# Fitting a nanobody to a sheet of mixed charges and leucines

The binding site on this DUF1579 domain-containing protein from Actinomycetes posed a problem of mixed chemistry. Its strands displayed leucines and a tryptophan among acidic and basic side chains, so a binder had to cover greasy patches while finding partners for the charges beside them. All structures and binding outcomes here were computational estimates, and none was measured.

Target sequence: MTENTHTDGRHDFDFFHGHWRTRNRKLADVLDRDCTTWVEFDSTLRCEPVLGGLGNVEPFSAPAMPPSGDPLEAMTLRLFDPRTGNWRIWWISARQPGLLDDNPMEGRFNGKHGEFFAVEIINGEEVRVKWDWDDLGPQGALWEQRFSYDDGVTWHLNWSSAHTRSD

Starting nanobody, numbered sequentially along the chain rather than by an antibody scheme: DVQLQASGGGSVQAGGSLRLSCVASQNISSIEVVGWYRQVPGSQRERVALIFGDLISYAGSVEGRFTISRDNAKNSIYLQMNNLKPEDSAVYYCRALVIEEYWGQGTQVTVSS

A model of the two together, with the target as the first chain:
């Protein structure tokens, strides 16, 4: 038997190190299952490796973040576990200060495409969350968030980020 | 609302070529992200090729064999597939990401050994 034959994925996010400008398109209220109103907004971010490459930290800044349109500072923390070959990813927001939730996204890349999953409770219902990453080389990347309300049978896009390198 | 009509699938022997086309219902010149995806039954839809602005990216399994292109004057997205393998058999879907995502209805590609 083999313990872990999966390719070491600790370099999966190396393409994303550095500074990025991001065009965002997001449903105004992702917690409202019936929301059909989309908002476009810009953000910037800086992704830097930590822990000798076993993680990265990504401060994020948006001058007009929905739903309120107020400025937002947030941070993404990504940690790689070489025992499983998976990443865990946390979003930490100044709109929820002092909180580190216990429900990170978990997943991995296969080649230039990454898939990450979590389960959330929204309005008393389980909702499956999916993130799709596309590594488009050194100058571009895409990230997309989808929800499923039927246990992963159908998926509904509610946020996309198109990243262009800015450094 | 963008509607996409995919075509060009069919049956071919291994080593052969096919060209997929996807025609959009509206002008796509302002659409920054377009692409082709594929799906076999029981599997997740996988990315085959994307165009983001001037950037093009391919899945590793098709790089060097497939070429994505767009013709904004014809509102069309193409996938040239050369040196086809049985593993390329799937339903192929074109996609446009505007504010929302829009998908074509799919076109079946079957590659015989």
């Amino acid at each position: 038997m083999t313990e872990n034959t999966h390719t070491d994925g600790r370099h999966d996010f190396d393409f994303f190190h550095g500074h990025w400008r991001t065009r965002n398109r997001k449903l105004a209220d992702v917690l409202d299952r019936d929301c059909t109103t989309w908002v476009e907004f810009d953000s910037t971010l800086r992704c830097e490796p930590v822990l000798g490459g076993l993680g990265n930290v990504e401060p994020f800044s948006a001058p007009a973040m929905p739903p309120s349109g107020d400025p937002l500072e947030a941070m993404t923390l990504r940690l790689f576990d070489p025992r499983t070959g998976n990443w865990r990813i946390w979003w930490i927001s100044a709109r929820q200060p002092g909180l580190l939730d216990d429900n990170p996204m978990e997943g991995r890349f296969n080649g230039k495409h990454g898939e990450f999953f979590a389960v959330e409770i929204i309005n008393g219902e389980e909702v499956r969350v999916k993130w799709d990453w596309d590594d488009l080389g050194p100058q571009g990347a895409l990230w997309e968030q989808r929800f499923s309300y039927d246990d992963g049978v159908t998926w509904h896009l509610n946020w996309s980020s198109a990243h262009t390198r800015s450094d | 609302d963008v509607q996409l009509q995919a075509s060009g699938g069919g049956s071919v022997q291994a080593g052969g070529s096919l060209r997929l086309s996807c025609v959009a219902s509206q002008n796509i010149s302002s659409i920054e992200v377009v692409g082709w995806y594929r799906q076999v039954p029981g599997s997740q839809r996988e990315r085959v090729a994307l165009i983001f602005g001037d950037l093009i990216s391919y899945a590793g399994s098709v790089e060097g064999r497939f070429t994505i292109s767009r013709d904004n004057a014809k509102n069309s997205i193409y996938l040239q597939m050369n040196n086809l393998k049985p593993e390329d058999s799937a339903v192929y879907y074109c996609r446009a990401l505007v504010i929302e995502e829009y998908w074509g209805q799919g076109t079946q590609v079957t590659v015989s050994s």

In the starting model, the binder's CDR2 loop lay over target Leu136, and its CDR3 stretched from target Trp38 to the charged pair Glu144 and Arg146. CDR1 touched target Arg23 and Leu142, while the binder's framework Arg47 paired with target Asp134. Each mutant was built from the incumbent, the best design up to that point, and compared with it.

## The Leu136 and Trp38 patches

The first mutant combined Ser57Thr and Ile99Leu. Binder Ser57 had hydrogen-bonded to the backbone of target Asp135 and touched Leu136, while Ile99 had rested against target Arg25, Trp38 and Glu40. Relative to the starting design, the swaps made the nanobody a better predicted binder, and both were carried forward.

Both new residues kept the old contacts. Nearby, binder Phe52 reached target Leu142, and binder Leu55 replaced Leu50 against target Leu136. Small changes of shape may have settled the loops, though neither swap could be credited alone.

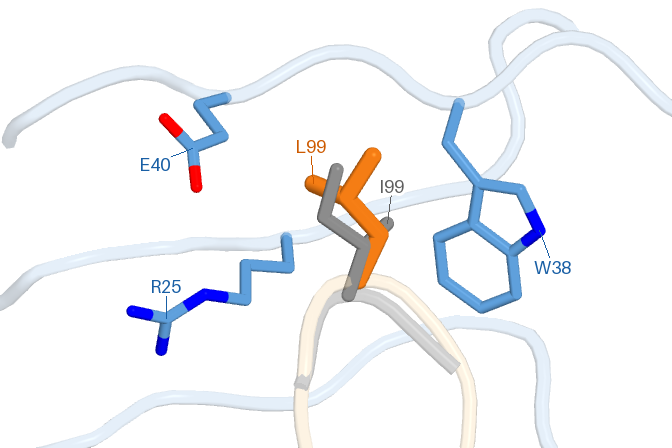
Ile99Leu, with the old side chain in gray, the new one in orange, and target Arg25, Trp38 and Glu40 in blue. Throughout, dashed lines are the polar contacts of just the one model drawn; the text follows the consensus of the predictions, so the two can differ.

## The charged pair and the Asp135 backbone

Consider Glu100Leu with Glu101Tyr. Binder Glu100 had leaned on target Trp38, and Glu101 had formed a salt bridge with target Arg146 while touching Leu157 and lying near the like-charged Glu144. Predicted affinity was sharply lowered relative to the incumbent. The mutant could not be placed reliably on the target, so its contacts were unknown, but losing the partner for Arg146 was a plausible cost.

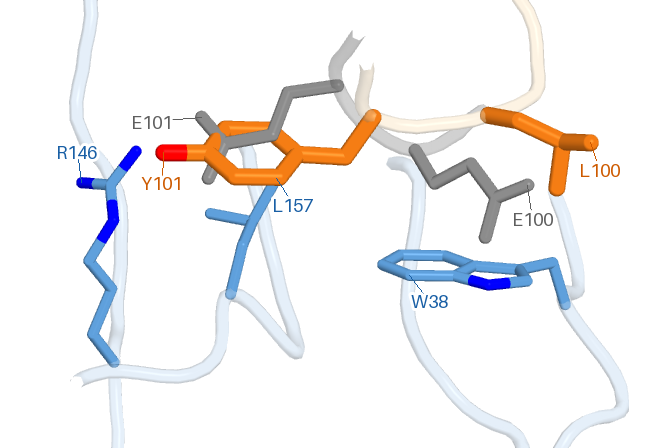
Glu100Leu and Glu101Tyr, overlaid on the incumbent's pose, with target Trp38, Arg146 and Leu157.

Thr57Leu and Arg95Ala changed the binder's hydrogen-bond partner for the target Asp135 backbone and its salt-bridge partner for target Glu144. Arg95 had also sat close to target Arg146. Computationally, this mutant bound very unfavorably compared with the incumbent, and no trustworthy binding geometry emerged. Neither new side chain could make its predecessor's polar interaction, which probably outweighed any relief of repulsion between the arginines.

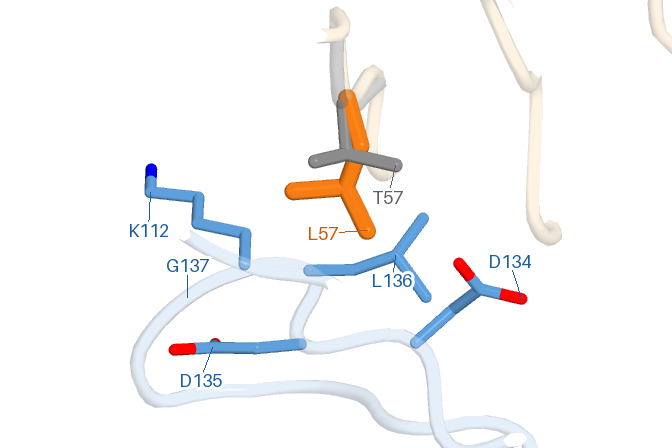
Thr57Leu, overlaid on the incumbent's pose, near target Asp134, Asp135 and Leu136.

## Around Gln139 and Arg25

Glu32Tyr and Leu55Tyr introduced aromatic rings into CDR1 and CDR2. Binder Glu32 had only grazed target Arg25, whereas Leu55 had nestled against target Leu136, Gln139 and Gly140. Modelled affinity turned out much lower, and the binder's position was uncertain. A tyrosine may have been too bulky at either site.

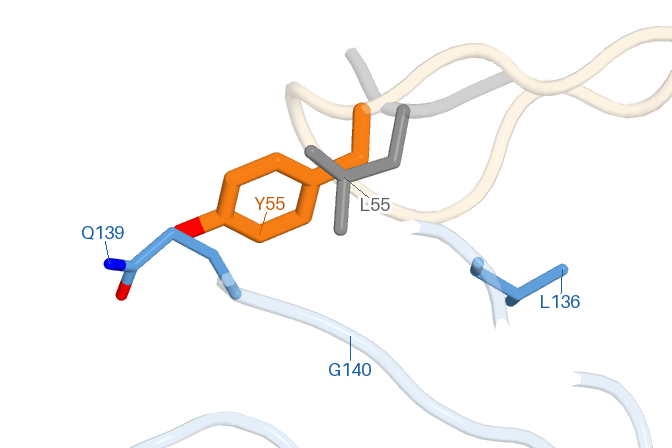
Leu55Tyr beside target Leu136, Gln139 and Gly140.

Leu55Gln altered the same leucine, this time with Val98Pro, at a binder residue whose backbone had hydrogen-bonded to target Arg25. With these swaps, the complex was expected to form far less readily. There was no dependable model of the new contacts. Glutamine would bring a polar amide to a partly greasy patch, and proline could have bent CDR3 out of shape.

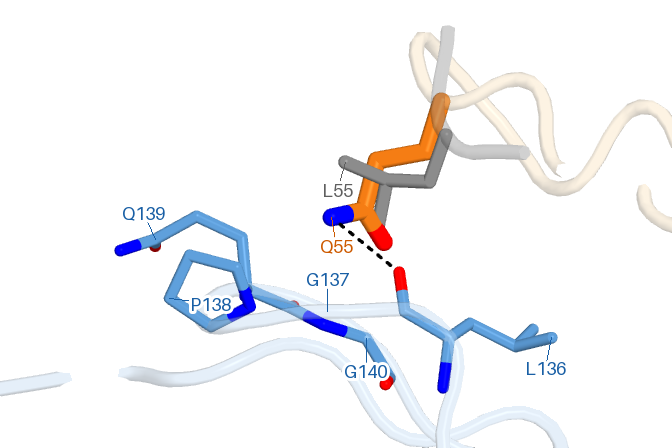
Leu55Gln beside the target segment from Leu136 to Gly140.

## Asp135 and the Trp38 patch

The next mutant carried Thr57Val and Leu99Tyr. Binder Thr57 had bonded to the target Asp135 backbone, and Leu99 had lain across target Arg25, Trp38 and Glu40. Relative to the incumbent, the pair made the nanobody a poorer predicted binder and was discarded.

Val57 still touched target Leu136 but lost the hydrogen bond, and Tyr99 no longer reached target Glu40. The CDR2 packing changes seen in the first mutant also reversed. Valine has nearly threonine's shape without its hydroxyl, suggesting that the hydroxyl mattered, although the tyrosine may have shared the blame.

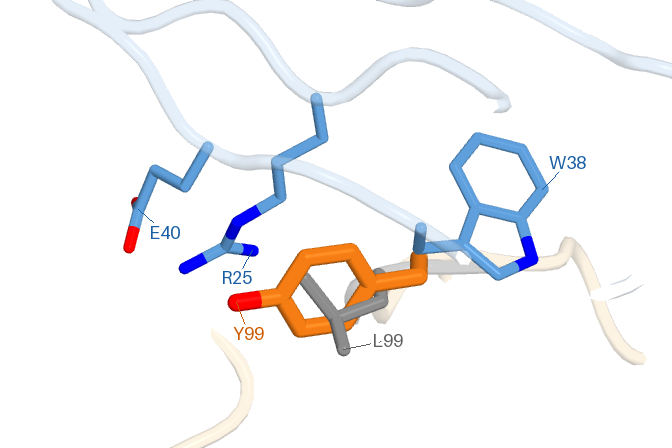
Leu99Tyr with target Arg25, Trp38 and Glu40.

## The strands around Leu142

Consider next Val33Ile with Phe52Tyr. Binder Val33 had touched target Leu142, and Phe52 had spread over target Leu136, Gly140, Leu142, Ala162 and His163. Predicted affinity was raised, and this mutant became the incumbent.

Ile33 stayed on Leu142. Tyr52 kept the ring's contacts except Gly140 and added a hydrogen bond to target Thr164. That bond, the larger aliphatic side chain at position 33, or both could have supplied the gain.

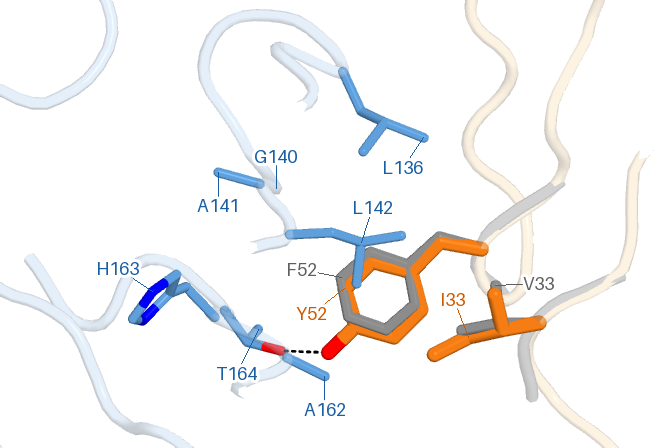
Val33Ile and Phe52Tyr with target residues including Leu136, Leu142, His163 and Thr164.

Tyr52Leu then replaced that ring, together with Val98Lys at the binder's backbone contact with target Arg25. Computationally, the mutant bound favorably compared with the incumbent, and both swaps were kept.

Leu52 touched only target Leu136, and Lys98 retained the backbone bond. Elsewhere, binder Glu32 gained a salt bridge to target Arg25, and binder Leu50 met target Asp134. The reduced contacts at position 52 did not explain the gain, which may have come from these adjustments or from the lysine.

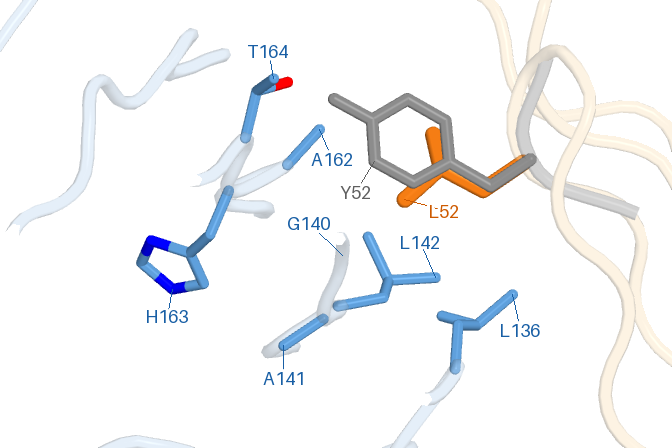
Tyr52Leu with target residues including Leu136, Leu142, Ala162 and Thr164.

## The CDR3 footprint and its neighbors

Arg95Thr, Leu99Val and Glu101Leu came together. Binder Arg95 and Glu101 had paired with target Glu144 and Arg146 respectively, and Leu99 had covered the Trp38 patch. Computed affinity turned out far lower, with no reliable arrangement of the complex. Removing both complementary charges was a likely cause, and valine's shorter reach may have added to it.

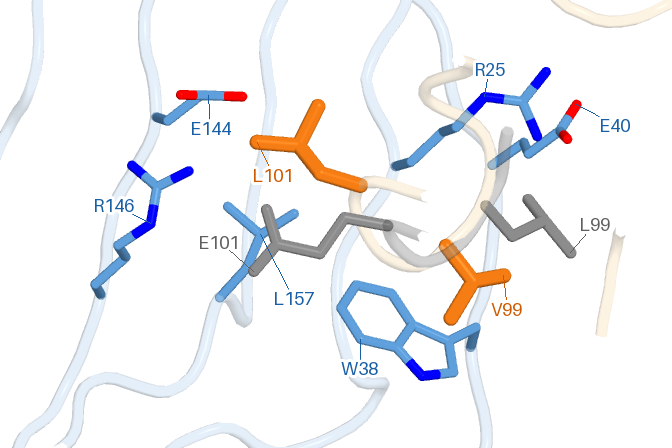
Leu99Val and Glu101Leu with target residues including Trp38, Glu144, Arg146 and Leu157.

Another mutant combined Leu55Ala, Lys98Glu and Glu100Gln. On the target, Leu55 had touched Leu136, Gln139 and Gly140, the Lys98 backbone had bonded to Arg25, and Glu100 had rested on Trp38. The complex was predicted to form about as readily, so the incumbent stayed.

Ala55 kept only Leu136, Glu98 merely brushed Arg25, and Gln100 remained on Trp38. Binder Leu52 gained target Gly140 and Ala141, and binder Leu97 reached target Leu142, perhaps offsetting the losses. Neither position 98 nor 100 appeared to require a particular charge.

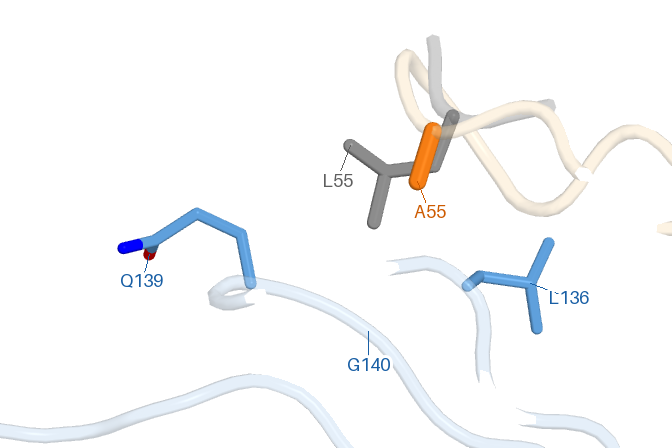
Leu55Ala beside target Leu136, Gln139 and Gly140.

Glu32Tyr was then paired with Leu99Ile. By now, binder Glu32 formed salt bridges with target Arg23 and Arg25, while Leu99 still met target Arg25, Trp38 and Glu40. Relative to the incumbent, these swaps made a much poorer predicted binder.

Tyr32 lay against target Arg23 and Ala162 without either salt bridge, and Ile99 touched only Trp38. Binder Arg47 traded its bonds to target Lys112 and Asp134 for contacts with Asp135 and Leu136, and binder Leu50 left Asp134. Lost charge pairing probably contributed, though reversing the earlier swap at position 99 may also have hurt.

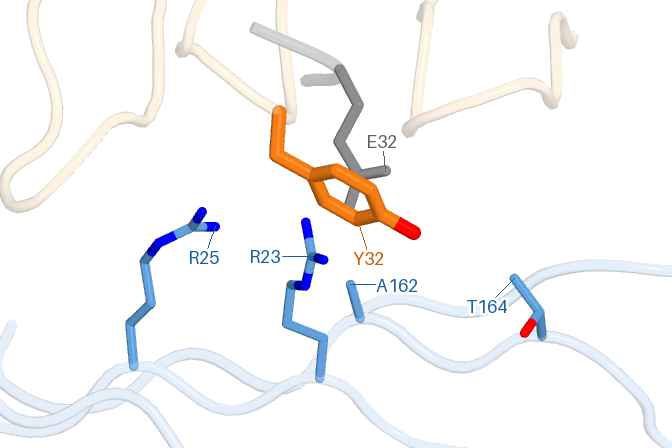
Glu32Tyr with target Arg23, Arg25, Ala162 and Thr164.

Leu55Gln and Arg95Thr changed the binder's leucine beside target Leu136 and Gln139 and its arginine facing target Glu144. Predicted affinity was greatly lowered, and the binding mode was unresolved. Every mutant lacking Arg95 had fared badly, consistent with an important salt bridge, although each had carried other swaps.

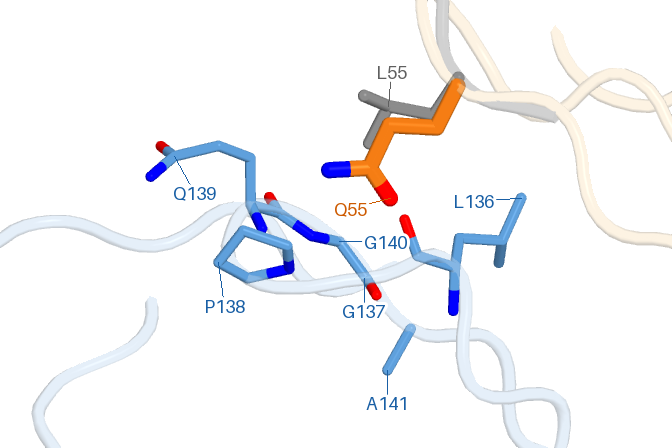
Leu55Gln, overlaid on the incumbent's pose, beside the target segment from Leu136 to Ala141.

Leu99Ala and Glu101Tyr altered the binder's contact with the Trp38 patch and its salt bridge to target Arg146. Computationally, this mutant bound far less favorably than the incumbent and had no well-defined placement. Alanine would cover little of the patch, and tyrosine could not replace a negative charge, so either might have been responsible.

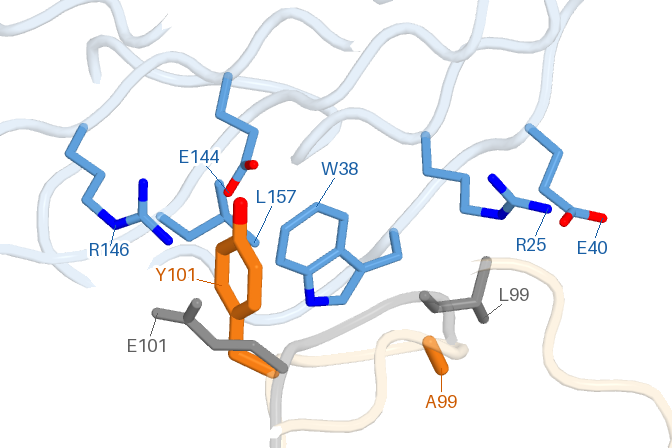
Leu99Ala and Glu101Tyr, overlaid on the incumbent's pose, near target Arg25, Trp38, Glu144 and Arg146.

## From Leu136 to Thr164

Leu52Pro and Lys98Arg replaced binder residues that had touched target Leu136 and, through the backbone, target Arg25. Modelled affinity turned out much lower, and the structure was too uncertain to interpret. Position 98 had accommodated valine, lysine and glutamate, so distortion of CDR2 by proline seemed the likelier cause.

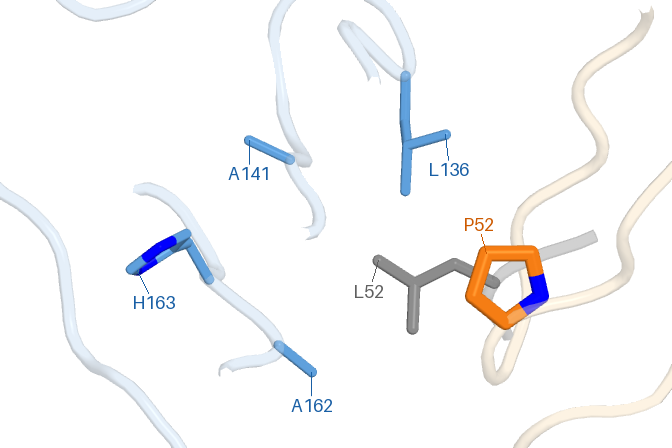
Leu52Pro with target Leu136, Ala141, Ala162 and His163.

Ile33Val, Gly53Arg and Ile56Lys were made together. Binder Ile33 had rested on target Leu142, Gly53 had made no lasting contact, and Ile56 had only skimmed target Leu136. With these swaps, the complex was expected to form more readily, and all three were kept.

Arg53 hydrogen-bonded to target Thr164 and the backbone of His163, while Val33 and Lys56 made much the same contacts as their predecessors. Binder Leu50 shifted from target Asp134 to Leu136, Leu52 gained target Gly140, and Lys98 lost its bond to target Arg25. Arginine's long reach to new polar partners offered the clearest explanation, but it was never tested alone.

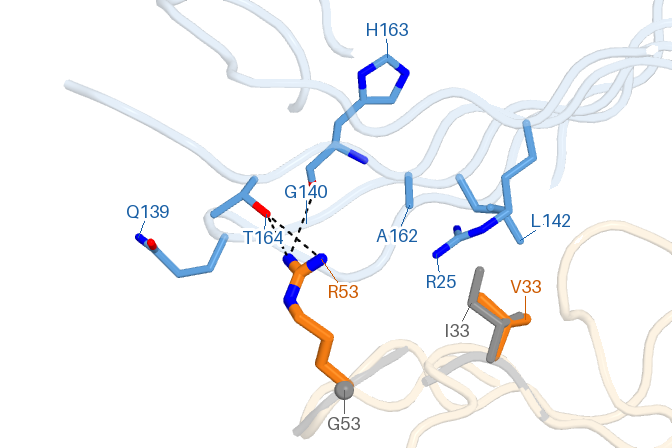
Ile33Val and Gly53Arg with target residues including Leu142, His163 and Thr164.

## The whole interface

This mutant was the best design overall, predicted to bind far better than the start and modelled with a confident interface. Its net swaps were Phe52Leu, Gly53Arg, Ile56Lys, Ser57Thr, Val98Lys and Ile99Leu.

Final sequence: DVQLQASGGGSVQAGGSLRLSCVASQNISSIEVVGWYRQVPGSQRERVALILRDLKTYAGSVEGRFTISRDNAKNSIYLQMNNLKPEDSAVYYCRALKLEEYWGQGTQVTVSS

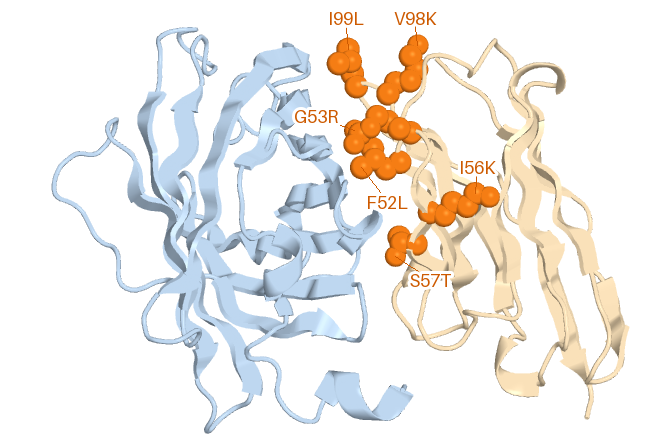
The final complex, with the target in pale blue, the binder in pale orange, and side chains that differ from the start as orange spheres.

The predictions favored a binder with modest aliphatic side chains over the greasy patches: Val33 on target Leu142, Leu50, Leu52 and Leu55 around target Leu136, and Leu99 on target Trp38. They also favored matched charges, with binder Glu32, Arg47, Arg95 and Glu101 facing target Arg25, Asp134, Glu144 and Arg146 respectively, although Arg47, like Leu50, was never varied. A small hydroxyl-bearing residue at binder position 57 and a long hydrogen-bond donor at 53 suited the target's accessible backbone, while the charges at 98 and 100 seemed negotiable.

The predictions disfavored mutants that removed the matched charges, put proline at 52 or 98, placed tyrosine or glutamine at 55, or moved away from leucine at 99. Because the swaps always came in groups, these preferences were firmer for the combinations than for any single residue.